Designing a nanobody against a helical surface of TfoX

This site on the competence protein TfoX from Bacillota mixes two kinds of chemistry. A binder has to cover a nonpolar patch (A51, L55, A81, F82, Y84, A85, A88, A89) while accommodating the carboxylates around it (E54, D79, E92, E93), which are costly to pull out of water without polar partners. The structures and binding outcomes here are all predictions, with no experimental measurements behind them.

Target sequence: MGTPKNVAEELIAGVADVRIRAMMGEWLVYFREKMVGTIEDGHLYVTIVPAAEELLPNAVRQSPHAGAKPRLRVENVSDKAFLYALFAAMWEELPANRRKTLR

Starting nanobody, numbered sequentially along the chain: EVQLVESGGGLVQAGESLRLSCAASGSLSSFSLVGWYRQPPGKQREGVAAIAAFDYVGYAESVKGRFAISKANAKNTVYLQMNSLRPEDTAVYYCKVNYRGQIYWGQGTQVTVSS

Here is the predicted structure of the unmutated complex.
Amino acid sequence: MGTPKNVAEELIAGVADVRIRAMMGEWLVYFREKMVGTIEDGHLYVTIVPAAEELLPNAVRQSPHAGAKPRLRVENVSDKAFLYALFAAMWEELPANRRKTLR
Amino acid sequence: EVQLVESGGGLVQAGESLRLSCAASGSLSSFSLVGWYRQPPGKQREGVAAIAAFDYVGYAESVKGRFAISKANAKNTVYLQMNSLRPEDTAVYYCKVNYRGQIYWGQGTQVTVSS
């Protein structure tokens, strides 16, 4: 049903180097300009990369909505230092933006 | 460039312990994730343990409660304490770091656990 802006902002509040961008009632989450996941229906979902699997070994694999690629659902969103550590580790394994600018 | 050298492998009997070391050429605090992987005979490499910023750790279910990852920043060394070893823990163990958008692997150290 979507994620209100204040809910998304509270979820990532206190996590350095994170910004969010609205997309169709939900939120894209960027860490140091790489997309690390989404906030959908009030839940944080992160891209499946080895670092995320290593730090979230028991996370549920779930498509956040119909047609989406499976992601890892992050249960521990109150621990902001953990979120930072997770995103920083994932950043090293996420592909660089091959088309950062079109020109 | 990051250089990684594993040590501490060997032949032990089931139920015994080993401590692996991974010496890194850079400062451990500059690595966002340091991990241990293993490759059992005839199988794909699999994750074992990892340590991230603020000492958050993750463990594969098969080793949880038996293995402990730690680091000594002053020595630029990551350790894997392996207790209650089983024959299925037999593998080449590799350390891995993520640094500046690249993944670096050590050459590996053999651990063999006899029944």
């Amino acid at each position: 049903m979507g994620t209100p802006k204040n809910v998304a902002e509270e979820l990532i509040a206190g996590v350095a180097d994170v910004r969010i961008r609205a997309m169709m009632g939900e939120w894209l989450v960027y860490f140091r300009e790489k997309m690390v996941g989404t906030i959908e229906d009030g839940h944080l979902y992160v891209t499946i990369v080895p670092a995320a699997e290593e730090l979230l070994p028991n996370a549920v694999r779930q498509s956040p909505h119909a047609g989406a690629k499976p992601r890892l659902r992050v249960e521990n969103v109150s621990d902001k230092a953990f979120l930072y550590a997770l995103f920083a580790a994932m950043w090293e394994e996420l592909p660089a933006n091959r088309r950062k600018t079109l020109r | 460039e990051v250089q990684l050298v594993e040590s501490g492998g060997g032949l032990v009997q089931a139920g015994e312990s080993l401590r692996l070391s991974c010496a890194a050429s850079g400062s451990l605090s500059s690595f966002s994730l340091v991990g241990w992987y293993r490759q059992p005979p005839g199988k794909q490499r699999e994750g074992v343990a990892a340590i991230a910023a603020f000492d958050y750790v993750g463990y594969a279910e098969s080793v949880k409660g038996r293995f402990a990852i730690s680091k000594a920043n002053a020595k630029n060394t990551v350790y894997l304490q392996m207790n209650s070893l089983r024959p299925e823990d037999t593998a080449v163990y590799y350390c891995k770091v993520n640094y500046r958008g690249q993944i670096y692997w050590g050459q590996g150290t053999q651990v063999t656990v006899s029944s």

At the start, the binder's S32, L33, A52, A53, F54 and Y56 cover the nonpolar patch, with Y56 also hydrogen bonding to target D79. Binder Y37, A50 and K96 meet target E54, while CDR3 runs along target E92 and E93. Every edit is to the binder, and each variant is compared with the template, meaning the best design so far.

Introduced into the binder, K96A/R100T gives a predicted affinity that is severely compromised. No reliable complex emerges. In the template, K96 forms salt bridges with target E54 and E93, and R100 hydrogen bonds to target E92 through its backbone. Leaving those acids without their lysine is a plausible cause, though the edits are not separated here.

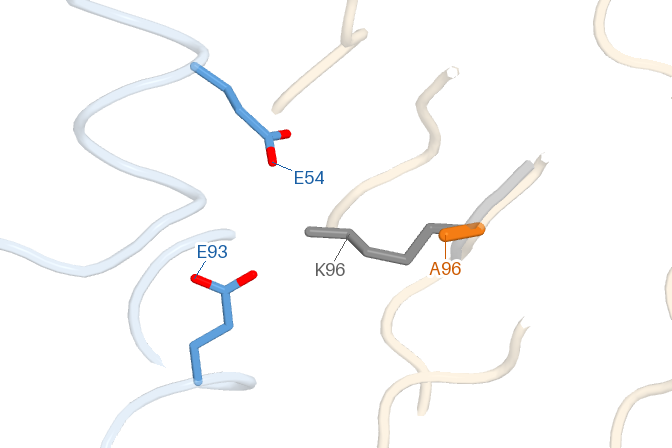
K96A overlaid on the template's pose near target E54 and E93, with the old side chain gray, the new one orange and target residues blue. Throughout, dashed lines are the polar contacts of just the one model drawn; some don't hold up in repeat predictions, and the text doesn't count them.

Computationally, the binder carrying A53L/V57T/Y99M binds favorably compared with the template. In CDR2, A53 reaches only target A85, whereas leucine also lies against Y84. Position 57 gives up a marginal contact with target L55, and position 99 still just grazes target E92. Extra nonpolar burial by L53 is my best guess, but all three edits go into the template together.

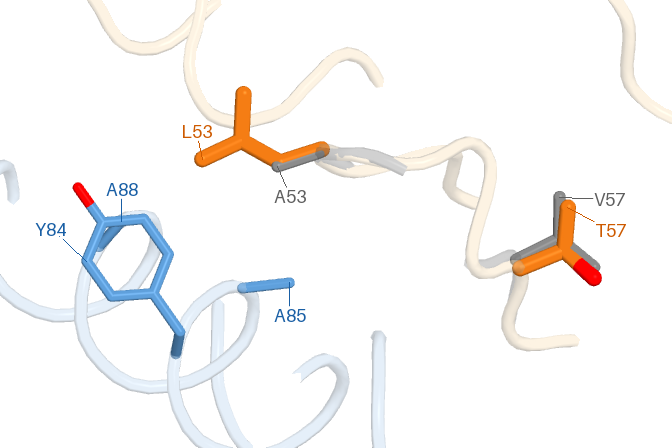
A53L and V57T with target Y84, A85 and A88.

As long as S32L/Y56Q/G101P is included, the binder is expected to underperform the template badly. The model cannot place it with confidence. Small S32 sits against target A88. Y56 rests on target D79, A81 and F82, hydrogen bonding to D79 and the F82 backbone, and glutamine lacks its broad ring. Proline removes the backbone NH from G101, whose main chain bonds to target E92. Any of these could matter.

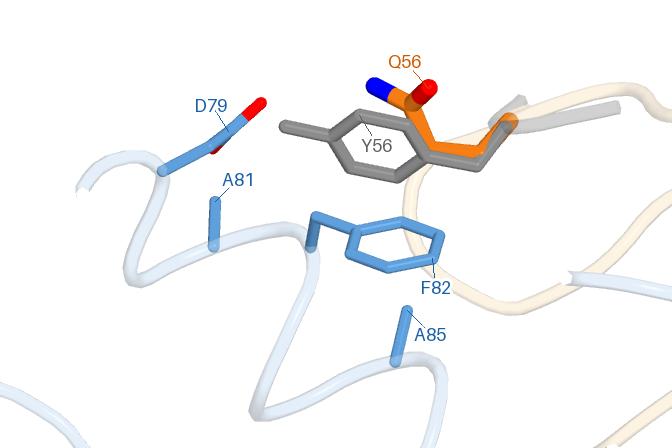
Y56Q overlaid on the template's pose near target D79, A81, F82 and A85.

From what the model says, Y59N/N98D likely diminishes binding greatly. It yields no dependable binding geometry. Y59 only brushes target E54 and P57, but N98 nestles against target E92 and E93 and hydrogen bonds to E93. Aspartate swaps a donor for a negative charge beside those glutamates, so repulsion is a reasonable suspect.

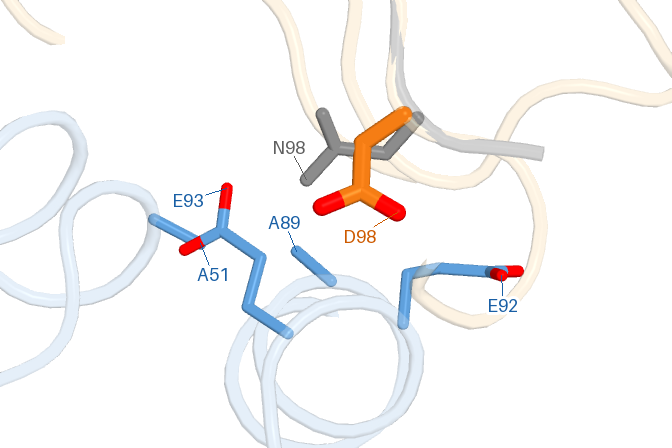
N98D overlaid on the template's pose near target A51, A89, E92 and E93.

With K96Y/N98K/R100H in place, the target is predicted to be engaged far worse than by the template. Y96 hydrogen bonds to target E54 in place of the lysine's salt bridges, K98 picks up a salt bridge to target E93, and H100 keeps the backbone bond. Binder A50 and I103 lose their target contacts. Apparently a lysine at 98 cannot make up for the combined disruption.

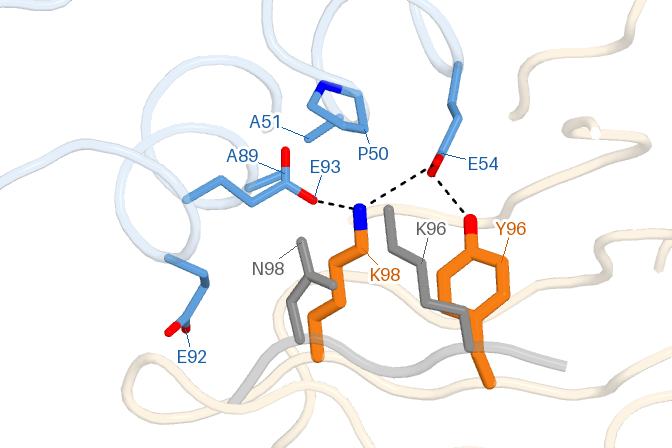
N98K and K96Y with target P50, A51, E54, A89, E92 and E93.

Introduced on its own, R100G gives an improved predicted affinity and joins the template. The backbone hydrogen bond to target E92 survives, so the arginine side chain is dispensable even beside an acid. The contacts do not explain the gain, although glycine may let CDR3 turn more easily.

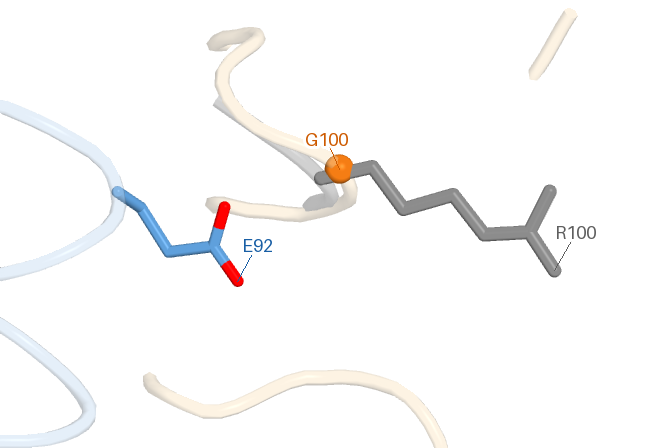
R100G with target E92.

Computationally, the binder carrying V34M/I103V compares favorably with the template, and both edits are kept. Position 34 in CDR1 has no persistent target contact before or after, and valine at 103 leans on target E93 as isoleucine does. What is new is a hydrogen bond from binder S32 to target E92, perhaps reflecting a small adjustment of the loops by either edit.

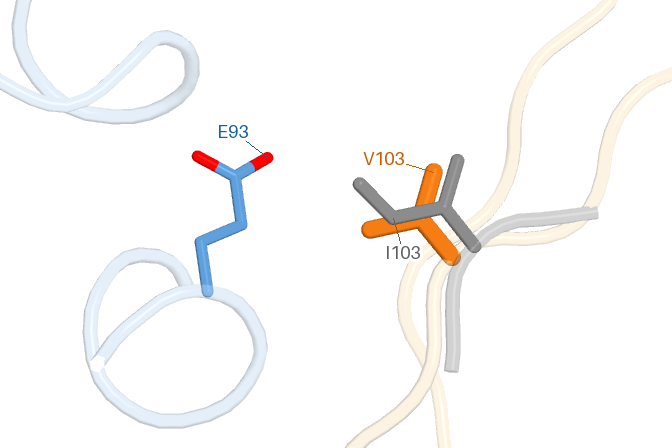
I103V with target E93.

With L33F/K96L/G100S included, the binder is expected to fall far short of the template. It docks differently. F33 leaves the leucine's place on target A51, L55 and A89 for target M23, the S100 backbone bonds to target R21 instead of E92, and L96 finds no steady partner. Added bulk at 33 and lost charge at 96 could each undermine the original fit.

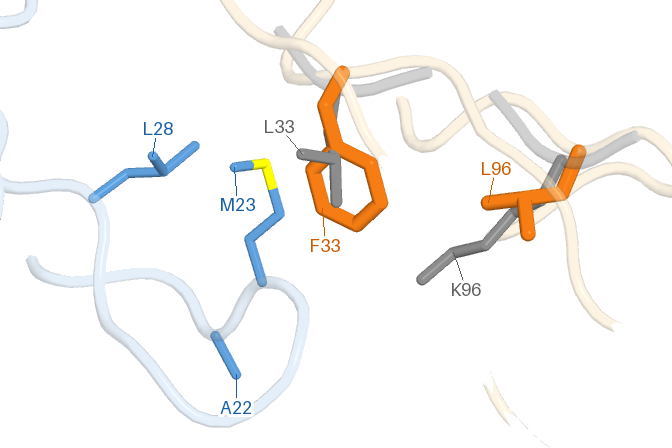
L33F and K96L near target A22, M23 and L28, with the old binder overlaid on the new pose.

From what the model says, S32T/F54I likely weakens binding a great deal. T32 touches target A88 and E92 but loses the serine's hydrogen bond, despite keeping a hydroxyl. Binder F54 covers target A81 and Y84, whereas isoleucine hardly reaches A81. Both polar and nonpolar contact suffer, so neither edit can take all the blame.

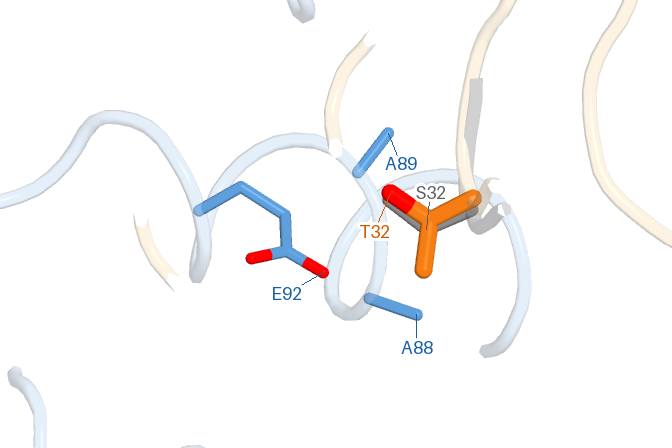
S32T with target A88, A89 and E92.

With Q102R in place, the target is predicted to be engaged about as well as by the template, which stays unchanged. Glutamine and arginine both merely skim target E92. Positive charge near an acid seems to earn little when no salt bridge forms.

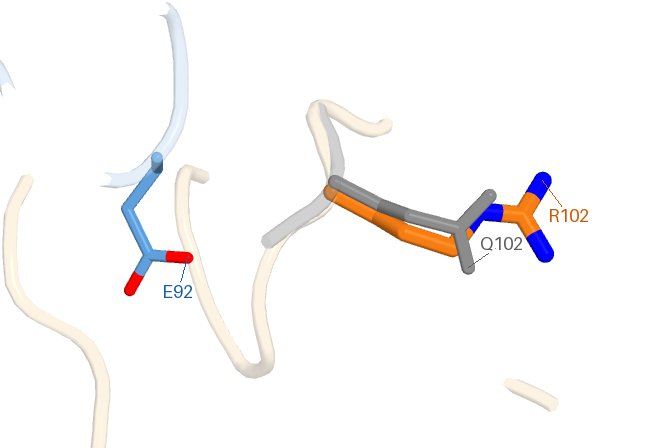
Q102R with target E92.

Introduced into the binder, S32R gives a compromised predicted affinity. Arginine stays against target A88, but loses the hydrogen bond to E92 without forming a salt bridge. Binder N98 also loses the bond it makes to the target A89 backbone in the template, and V103 comes off target E93. The long side chain probably disturbs the neighboring CDR3.

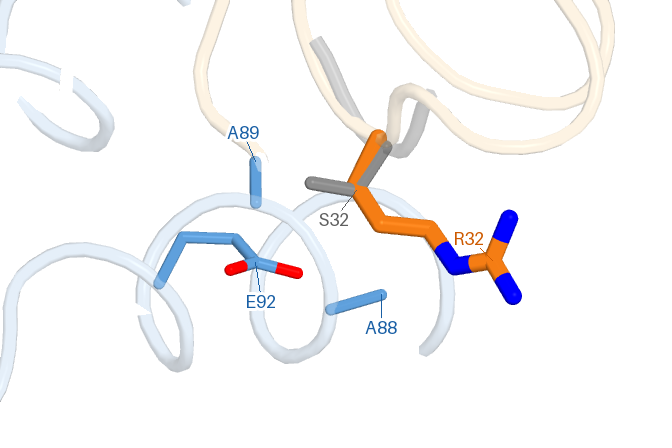
S32R with target A88, A89 and E92.

Computationally, the binder carrying A50L binds very unfavorably compared with the template. Alanine at this CDR2 position touches only target E54, while leucine extends to A51 and L55, and binder Y56 gains target A85. However, binder L33 loses those same A51 and L55 contacts, and S32 leaves target A88. The leucine seems to displace CDR1, so more contact at one position can mean a poorer fit overall.

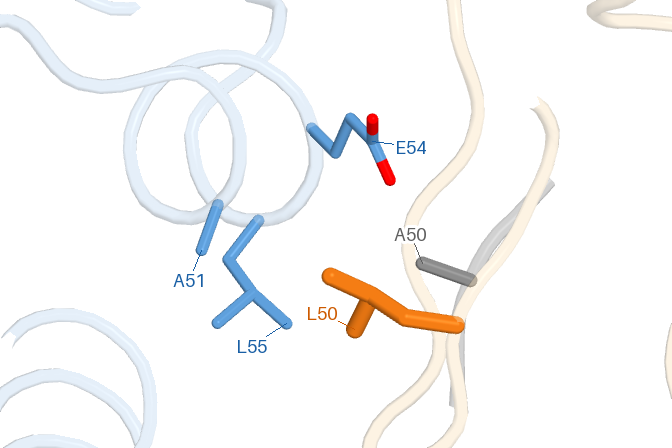
A50L with target A51, E54 and L55.

As long as L53F/G101T is included, the binder is predicted to trail the template by a wide margin. Its placement becomes uncertain. A rigid ring may not fit where L53 meets target Y84 and A85, and branched threonine may strain the backbone that G101 presents to target E92.

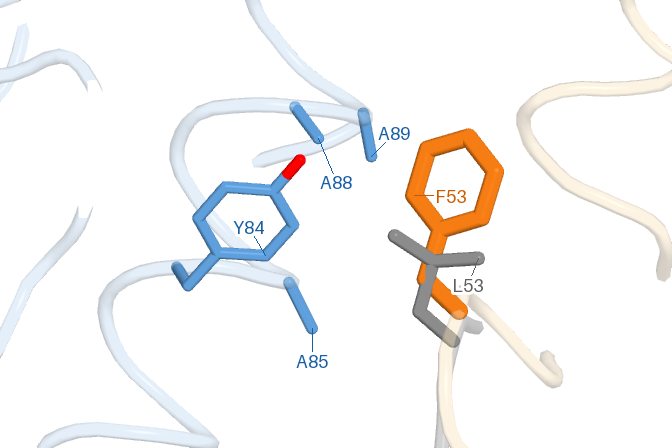
L53F with target Y84, A85, A88 and A89.

From what the model says, F54V/G58Y/N98H likely diminishes binding sharply. V54 keeps target Y84 but loses A81, and Y58 reaches target P57 where glycine only grazes target E54. H98 trades target A89 and E92 for P50, A51 and a hydrogen bond to E54, still bonding to E93. Binder L33 gains target E54 and Y56 gains A85, but CDR1 lets go of target A88, A89 and E92. The new contacts apparently do not repay that loss.

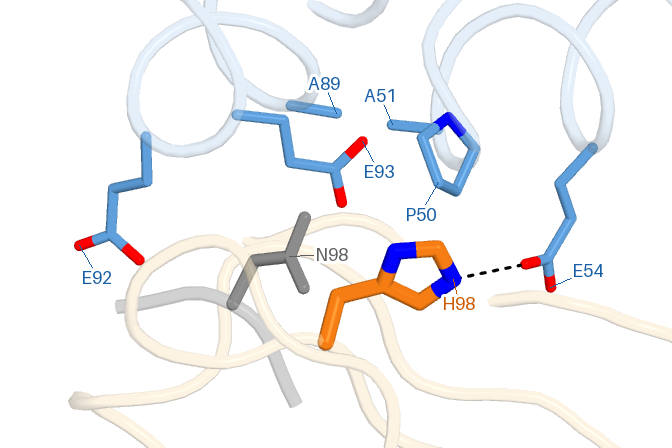
N98H with target P50, A51, E54, A89, E92 and E93.

With K96S in place, the target is predicted to be engaged far worse than by the template. No convincing complex forms. This edit isolates the lysine: serine is polar, but too short and uncharged to bridge target E54 and E93. That fits the poor predictions for the variants with alanine, tyrosine or leucine here.

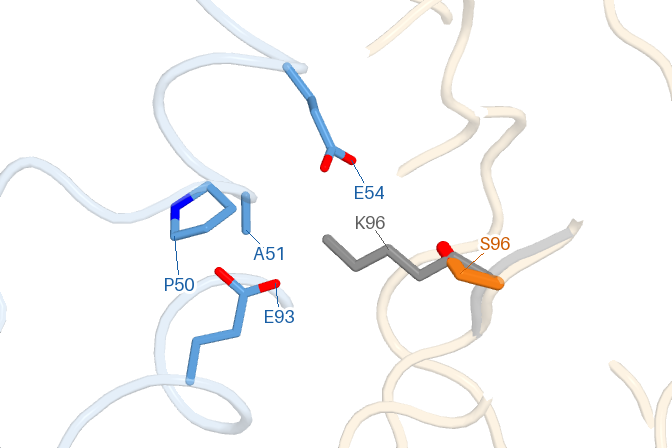
K96S overlaid on the template's pose near target P50, A51, E54 and E93.

Introduced together, L53Y/G101R/V103K give a severely compromised predicted affinity. The model finds no trustworthy docking. The edits put a ring by target Y84 and A85, replace the glycine bonded to target E92, and add a lysine by target E93. The charges look complementary, but crowding at 53 or the loss of glycine may outweigh them.

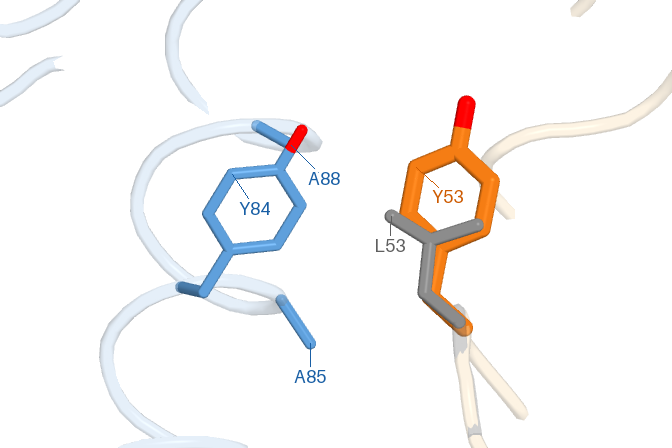
L53Y with target Y84, A85 and A88.

Computationally, the binder carrying L33Q/N98S/G100N compares very unfavorably with the template. Q33 keeps target A51 and A89 and bonds to E54, but abandons L55. The shorter S98 touches only target E92, losing the hydrogen bonds to A89 and E93. N100 preserves its backbone bond, and binder Y56 gains target A85. Poorer nonpolar coverage and a looser CDR3 probably both contribute.

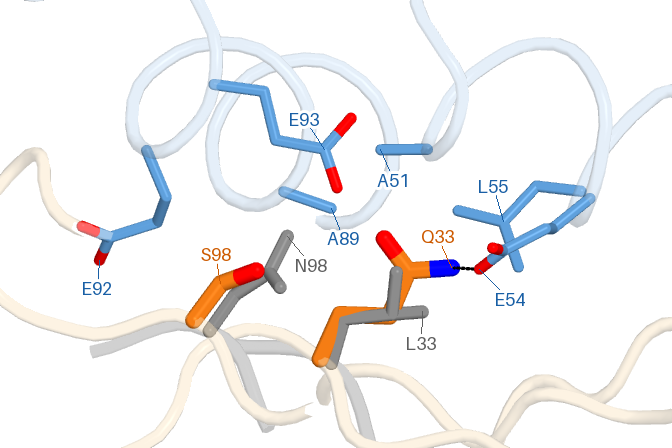
L33Q and N98S with target A51, E54, L55, A89, E92 and E93.

The best design overall carries V34M/A53L/V57T/Y99M/R100G/I103V. It has a confidently modelled interface and is predicted to bind far better than the start.

Final sequence: EVQLVESGGGLVQAGESLRLSCAASGSLSSFSLMGWYRQPPGKQREGVAAIALFDYTGYAESVKGRFAISKANAKNTVYLQMNSLRPEDTAVYYCKVNMGGQVYWGQGTQVTVSS

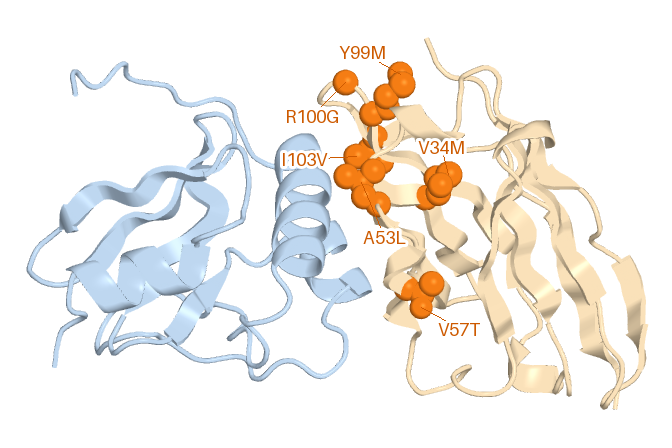
The final complex, with the target pale blue, the binder pale orange and the side chains that differ from the start as orange spheres.

Against this target, the predictions favor a lysine at binder position 96 bridging target E54 and E93, small side chains at 32 and 50 (serine and alanine), and glycine at 100. With less certainty, since the edits come in groups, they favor N98 as a neutral hydrogen bond donor and G101 for backbone contact with target E92. On the same footing, the nonpolar patch appears to suit leucines at 33 and 53 and aromatics at 54 and 56. Binder Y37, bonded to target E54, and A52, against target L55, also belong to the interface but are untested.

The predictions argue against removing K96 or adding bulk at 32 or 50, and more tentatively against rings at 53 or an acid at 98. Extra positive charge brings no predicted gain in these variants, so this acidic site seems to reward a well-placed cation more than overall charge.